The starting design is a 74-residue minibinder that lies against a β-sheet of its target, a lipocalin-like domain-containing protein from a Marinimicrobia bacterium.

Target sequence: MRVVNGNWLMVACMLIFWNCVGPEDPIDGLLDDLPAVVNTVDAFTFNLKGNNYSFEEEYTLSMKPDSNSVLTTSLIVTNWSGNDTSRIFMMNSGDTTYSWFQITGNLTYSSIDSLTADAKYYPTKLLFEGIGFSGIMQFSLFKK

Starting binder sequence: DRRYYLYDIRVDYDGRIKRYIIETPDDEEFVDRFIEQLREEYADGEIEIDRKEVPEEEEDEEFEAMRREAEEEQ

Every structure and binding outcome here is computed rather than measured. The binder's strand 2 pairs with a target strand through backbone hydrogen bonds from R19, I21 and E23 to target I112, S110 and T108. Binder Y20, I22, F30 and F34 gather around target Y109. Helix 1 runs past target W100 and Q102, while helix 2 covers target T108, S110 and I112. Each mutant is made from, and compared with, the best design so far, called the parent sequence.

## Mutant 1: R2N, R19L, A70D

Good or bad for binding: R2N, R19L and A70D together? Very bad, by prediction. In the parent, binder R19 pairs with the backbone of target I112, while R2 (loop) and A70 (helix 2) only graze target N106 and I112. The mutant cannot be placed reliably on the target, and no single replacement can be blamed.

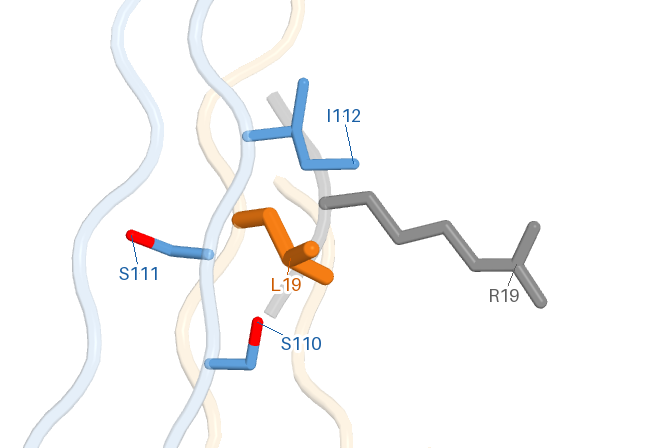
R19L overlaid on the parent's pose near target S110, S111 and I112, with the old side chain gray, the new one orange and target residues blue. Here and below, any dashes link polar atoms that lie close in one sampled model; only those that persist from model to model count as bonds in the text.

## Mutant 2: E23I

Could E23I weaken the interaction with the target? Yes, it is predicted to. This strand 2 position keeps its backbone bond to target T108, but binder P25, E29 and F30 lose contact with target N106, T104 and Q102, respectively. Although isoleucine generally suits strands, here it may shift one end of the interface.

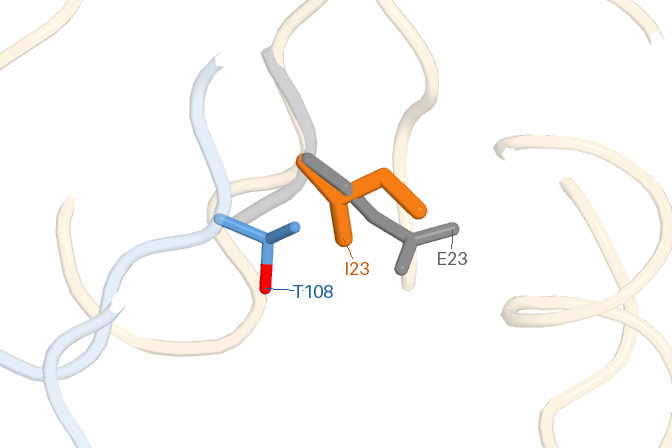
E23I beside target T108.

## Mutant 3: I21F, P25S, F34H

Would one expect the I21F, P25S, F34H mutant to bind less well than the parent sequence? Yes, much weaker binding is expected. On strand 2, F21 keeps its backbone bond and adds packing against target S110 and I112, while S25 loses proline's contact with target N106. In helix 1, H34 still meets target Y109, though with a more polar ring. The individual effects cannot be separated.

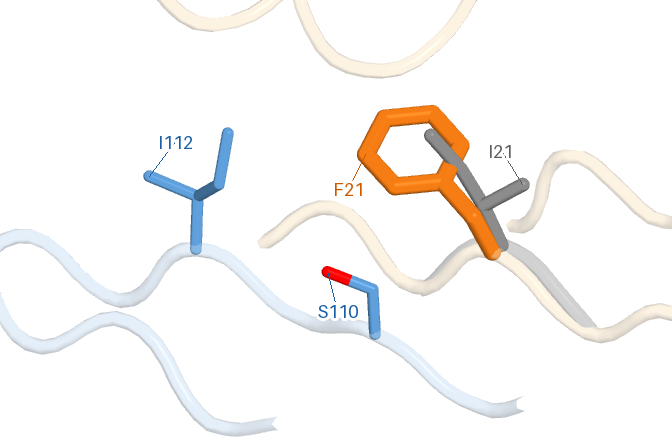
I21F with target S110 and I112.

## Mutant 4: R19K

Is R19K good or bad for binding? Neither: predicted binding is about the same, and the parent sequence stays. This strand 2 residue holds target I112 through its backbone, which lysine does too while preserving a long, positive side chain.

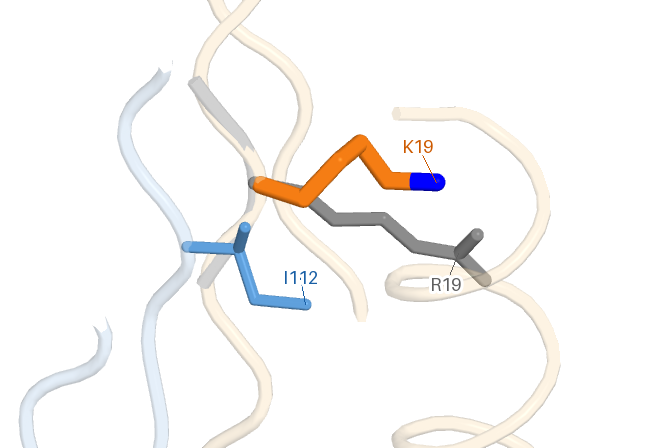
R19K next to target I112.

## Mutant 5: K18E, Y42L, F63S

Could K18E, Y42L and F63S weaken the interaction? Yes, the predicted loss is large, and no dependable binding arrangement emerges. In the parent, binder K18 forms a salt bridge with target D113, loop residue Y42 touches target Y121, and F63 in helix 2 covers target T108 and S110. Charge repulsion and the removal of two aromatic rings could each contribute.

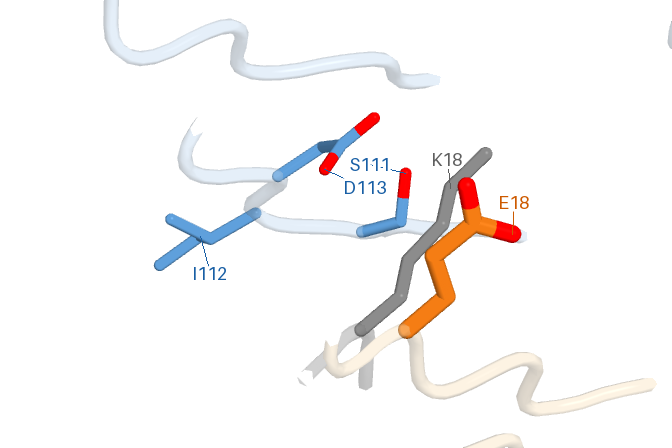
K18E with target S111, I112 and D113.

## Mutant 6: I22W

Would one expect the I22W mutant to bind less well than the parent sequence? Yes, far weaker binding is predicted. From strand 2, isoleucine touches target Y109, and tryptophan also reaches target F101 and L107. However, binder F30 loses target F101, and binder D27 and E29 lose target T104. The large ring seems to crowd a cluster that is already filled.

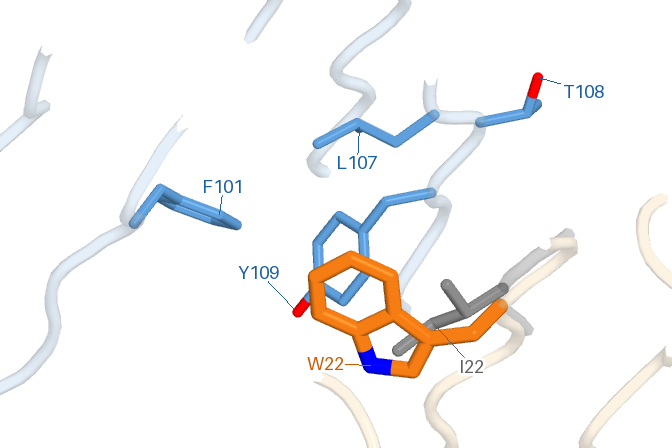
I22W among target F101, L107, T108 and Y109.

## Mutant 7: R33H

Good or bad for binding: R33H? Good, the prediction says, and it joins the parent sequence. The arginine in helix 1 touches and hydrogen-bonds to target Q102, but lies near the positive target R87. Histidine keeps the packing without the hydrogen bond. Being shorter and mostly neutral, it probably helps by relieving the repulsion.

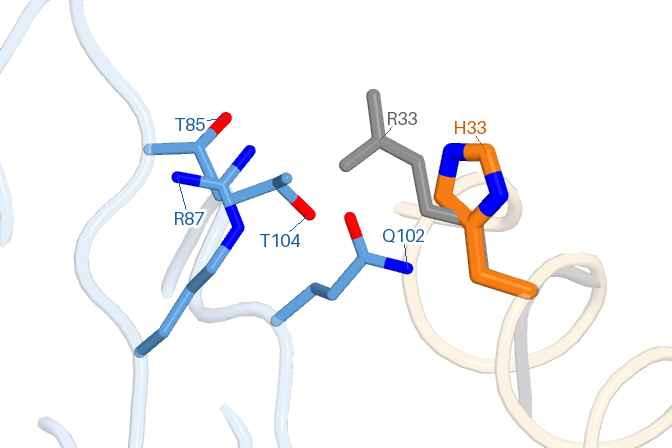
R33H near target T85, R87, Q102 and T104.

## Mutant 8: I21D

Might I21D weaken the interaction? Yes, severely in the prediction. Binder I21 sits in the middle of the paired strand, bonded to the backbone of target S110; with aspartate, no convincing complex forms. A charged residue with little preference for strands may undermine that pairing.

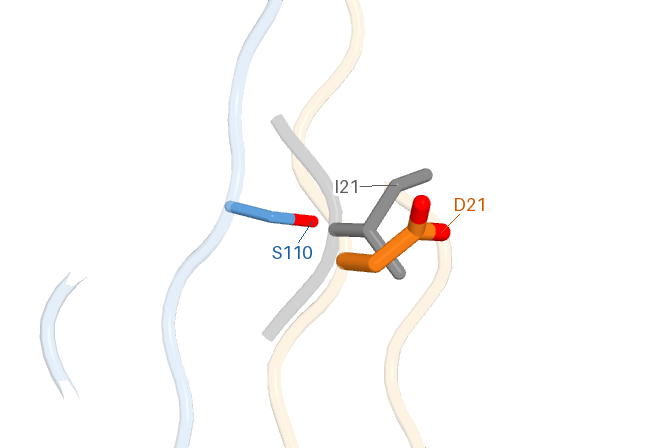
I21D opposite target S110.

## Mutant 9: Y20H, I21D, R67Y

Is weaker binding predicted with Y20H, I21D and R67Y? Yes, a steep drop is expected. In the parent, binder Y20 rests on target Y109 and S111, while binder I21 and R67 meet target S110. The mutant's placement is uncertain. Since I21D alone has a similar effect, this says little about the other two replacements.

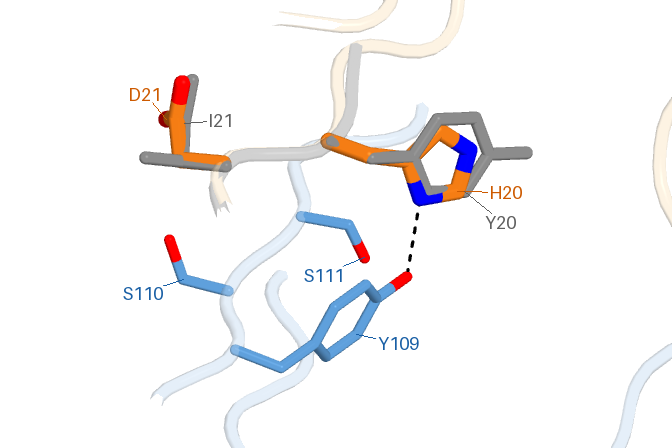
Y20H and I21D with target Y109, S110 and S111.

## Mutant 10: R67F

Does R67F help or harm binding? It is predicted to harm it greatly. Arginine in helix 2 lies against target S110, and phenylalanine keeps that contact while adding target T72 and I112. These contacts do not explain the decline, but they show that touching more residues need not improve a design.

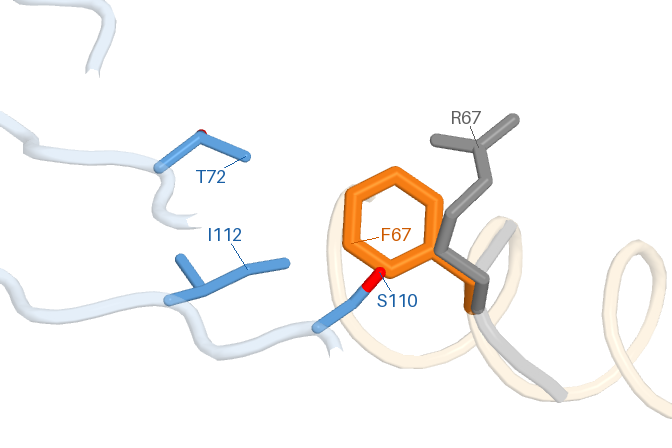
R67F against target T72, S110 and I112.

## Mutant 11: I21Q

Could I21Q loosen the binder's hold? Yes, computed binding is far weaker. Where isoleucine pairs with target S110, glutamine leaves the binder without a reliable position. Glutamine is neutral, so charge alone is unlikely to explain the earlier aspartate result. The strand may need a hydrophobic, β-branched residue here.

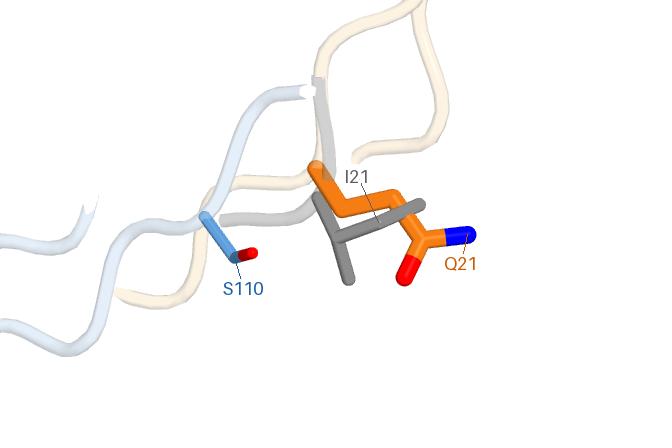
I21Q overlaid on the parent's pose beside target S110.

## Mutant 12: K18H, D27Y, F30Q

Would the K18H, D27Y, F30Q mutant bind less well than the parent sequence? Yes, much less well, as modelled. Binder H18 trades the salt bridge to target D113 for a hydrogen bond, and loop residue Y27 touches target G105 where aspartate grazed target T104. In helix 1, Q30 leaves target F101, L107 and Y109 for T104, G105 and the Q102 backbone. Lost hydrophobic packing is a plausible cause, though it is not isolated here.

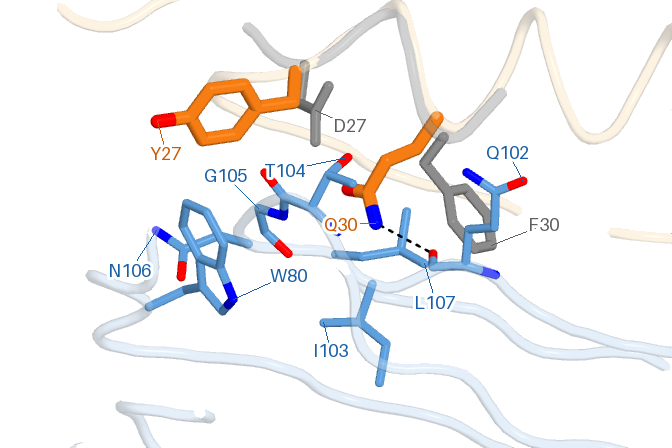
F30Q and D27Y near target Q102, T104, G105 and L107.

## Mutant 13: I21L, H33R, E59A

Good or bad for binding: I21L, H33R and E59A? Decidedly bad, by prediction. Binder L21 keeps the backbone bond to target S110, R33 regains its hydrogen bond to target Q102, and position 59 in helix 2 has no lasting target contact either way. Binder E23 and T24 even gain contacts with target T108 and N106. Undoing R33H and losing β-branching at 21 may both cost something.

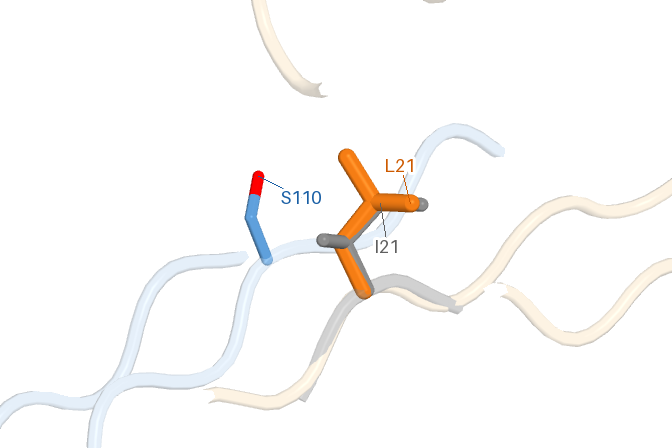
I21L facing target S110.

## Mutant 14: R16Y, Q37E, E41D

Could R16Y, Q37E and E41D weaken the interaction? Yes, a large loss is predicted. On strand 2, Y16 touches target Y121 but exchanges the salt bridge to target D113 for a hydrogen bond. In helix 1, E37 still bonds to target W100, though no longer to its backbone. Binder D41, perhaps too short, loses target K120 and Y121. The damage may be shared among these changes.

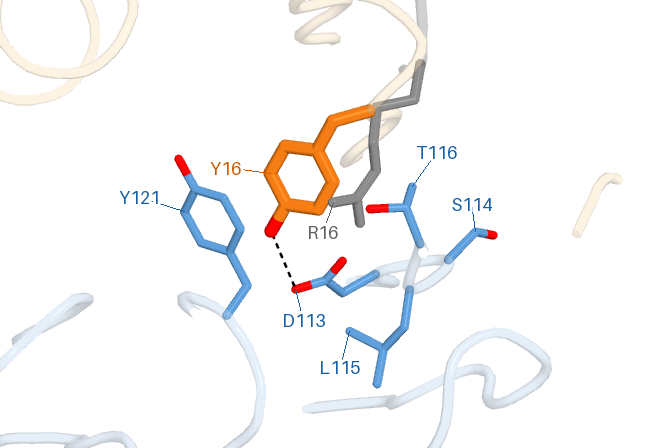
R16Y with target D113, T116 and Y121.

## Mutant 15: V31A

Would one expect the V31A mutant to bind less well than the parent sequence? No, one would expect better binding, and V31A is carried forward. This helix 1 position has no consistent target contact before or after. Elsewhere, binder Y13 gains target D118 and Y121, and binder D14 gains target T116, while binder R16 loses its salt bridge to target D113 and binder Y42 leaves target Y121. The effect looks indirect, perhaps through a change in how the helix settles.

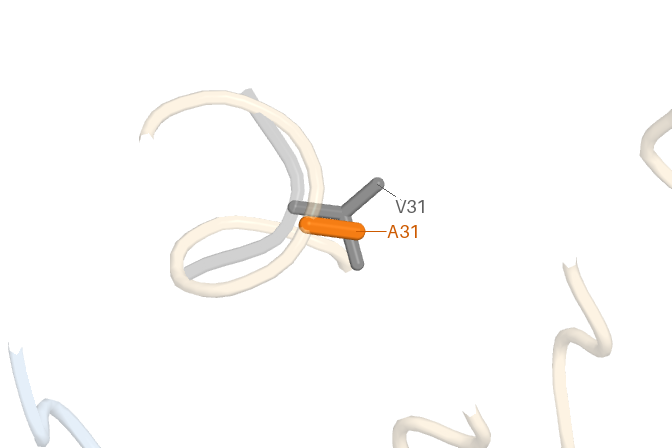
V31A, with no target residue close enough to draw.

## Mutant 16: R67F

Good or bad for binding: R67F, now alongside A31? Bad again in the prediction, though less severely. Phenylalanine once more extends helix 2's contact from target S110 to T72 and I112, and binder Y42 recovers target Y121. The contacts still offer no clear reason for the loss.

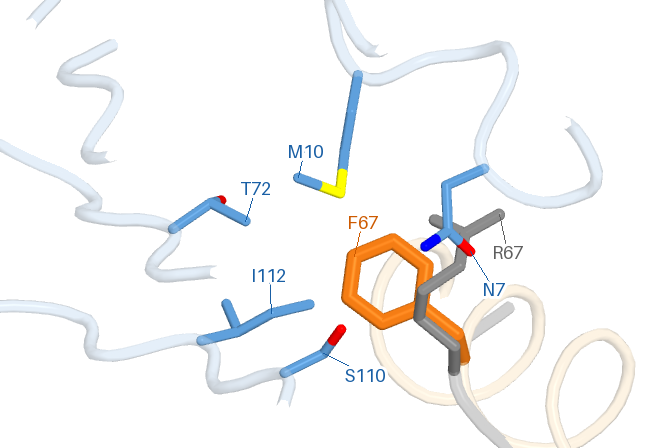
R67F near target N7, M10, T72, S110 and I112.

## Mutant 17: F30E

Might F30E weaken the interaction? Yes, it is predicted to weaken it sharply. Phenylalanine reaches from helix 1 to target F101, Q102, L107 and Y109, whereas glutamate hydrogen-bonds to the target loop at T104 and G105. Binder Y13 and D14 also lose their hydrogen bonds to the target. Polar contacts apparently cannot make up for a ring covering this hydrophobic patch.

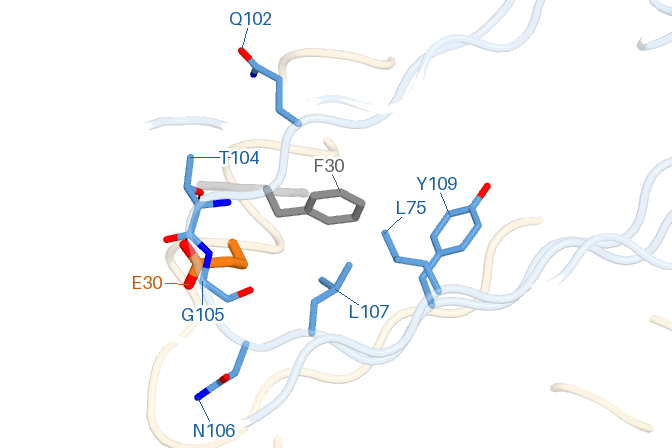
F30E among target Q102, T104, G105, L107 and Y109.

## Mutant 18: K18V, Y20H, T24V

Is weaker binding predicted with K18V, Y20H and T24V? No, better binding is expected, and all three strand 2 replacements are kept. V18 touches target D113 without lysine's salt bridge, while binder R16 recovers its own bridge to that residue. H20 retains packing on target Y109 and S111 and adds a hydrogen bond to Y109. V24 rests on target L107, where threonine only brushed target N106. The valines may also steady the strand, but the credit belongs to the set.

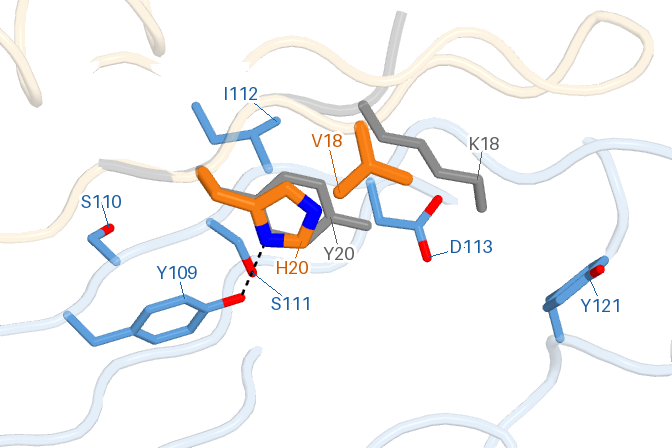
Y20H and K18V with target Y109, S111, D113 and Y121.

## The resulting design

The best design is mutant 18, which carries K18V, Y20H, T24V, V31A and R33H. Its interface is modelled with confidence, and its predicted binding is far better than the starting design's.

Final binder sequence: DRRYYLYDIRVDYDGRIVRHIIEVPDDEEFADHFIEQLREEYADGEIEIDRKEVPEEEEDEEFEAMRREAEEEQ

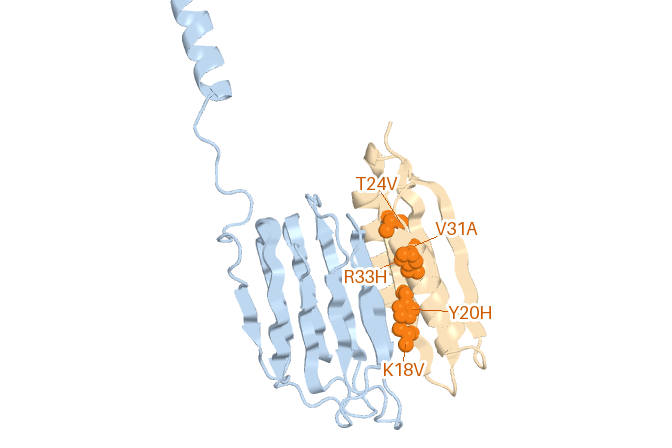
The final complex, with the target pale blue, the binder pale orange and side chains that differ from the start as orange spheres.

The predictions favor a binder strand whose positions 19, 21 and 23 pair with target I112, S110 and T108. Position 19 accepts arginine or lysine, 21 does best with isoleucine, and 23 prefers glutamate to isoleucine. Over target F101, L107 and Y109, they favor a fitted hydrophobic cluster of binder F30, F34 and I22, with V18, H20 and V24 helping as a group. They also favor a small alanine at binder position 31 and a mostly neutral histidine at 33.

In the binder, the predictions argue against polar residues at 21 or 30, tryptophan's bulk at 22, phenylalanine in place of R67, and a positive charge at 33 near target R87.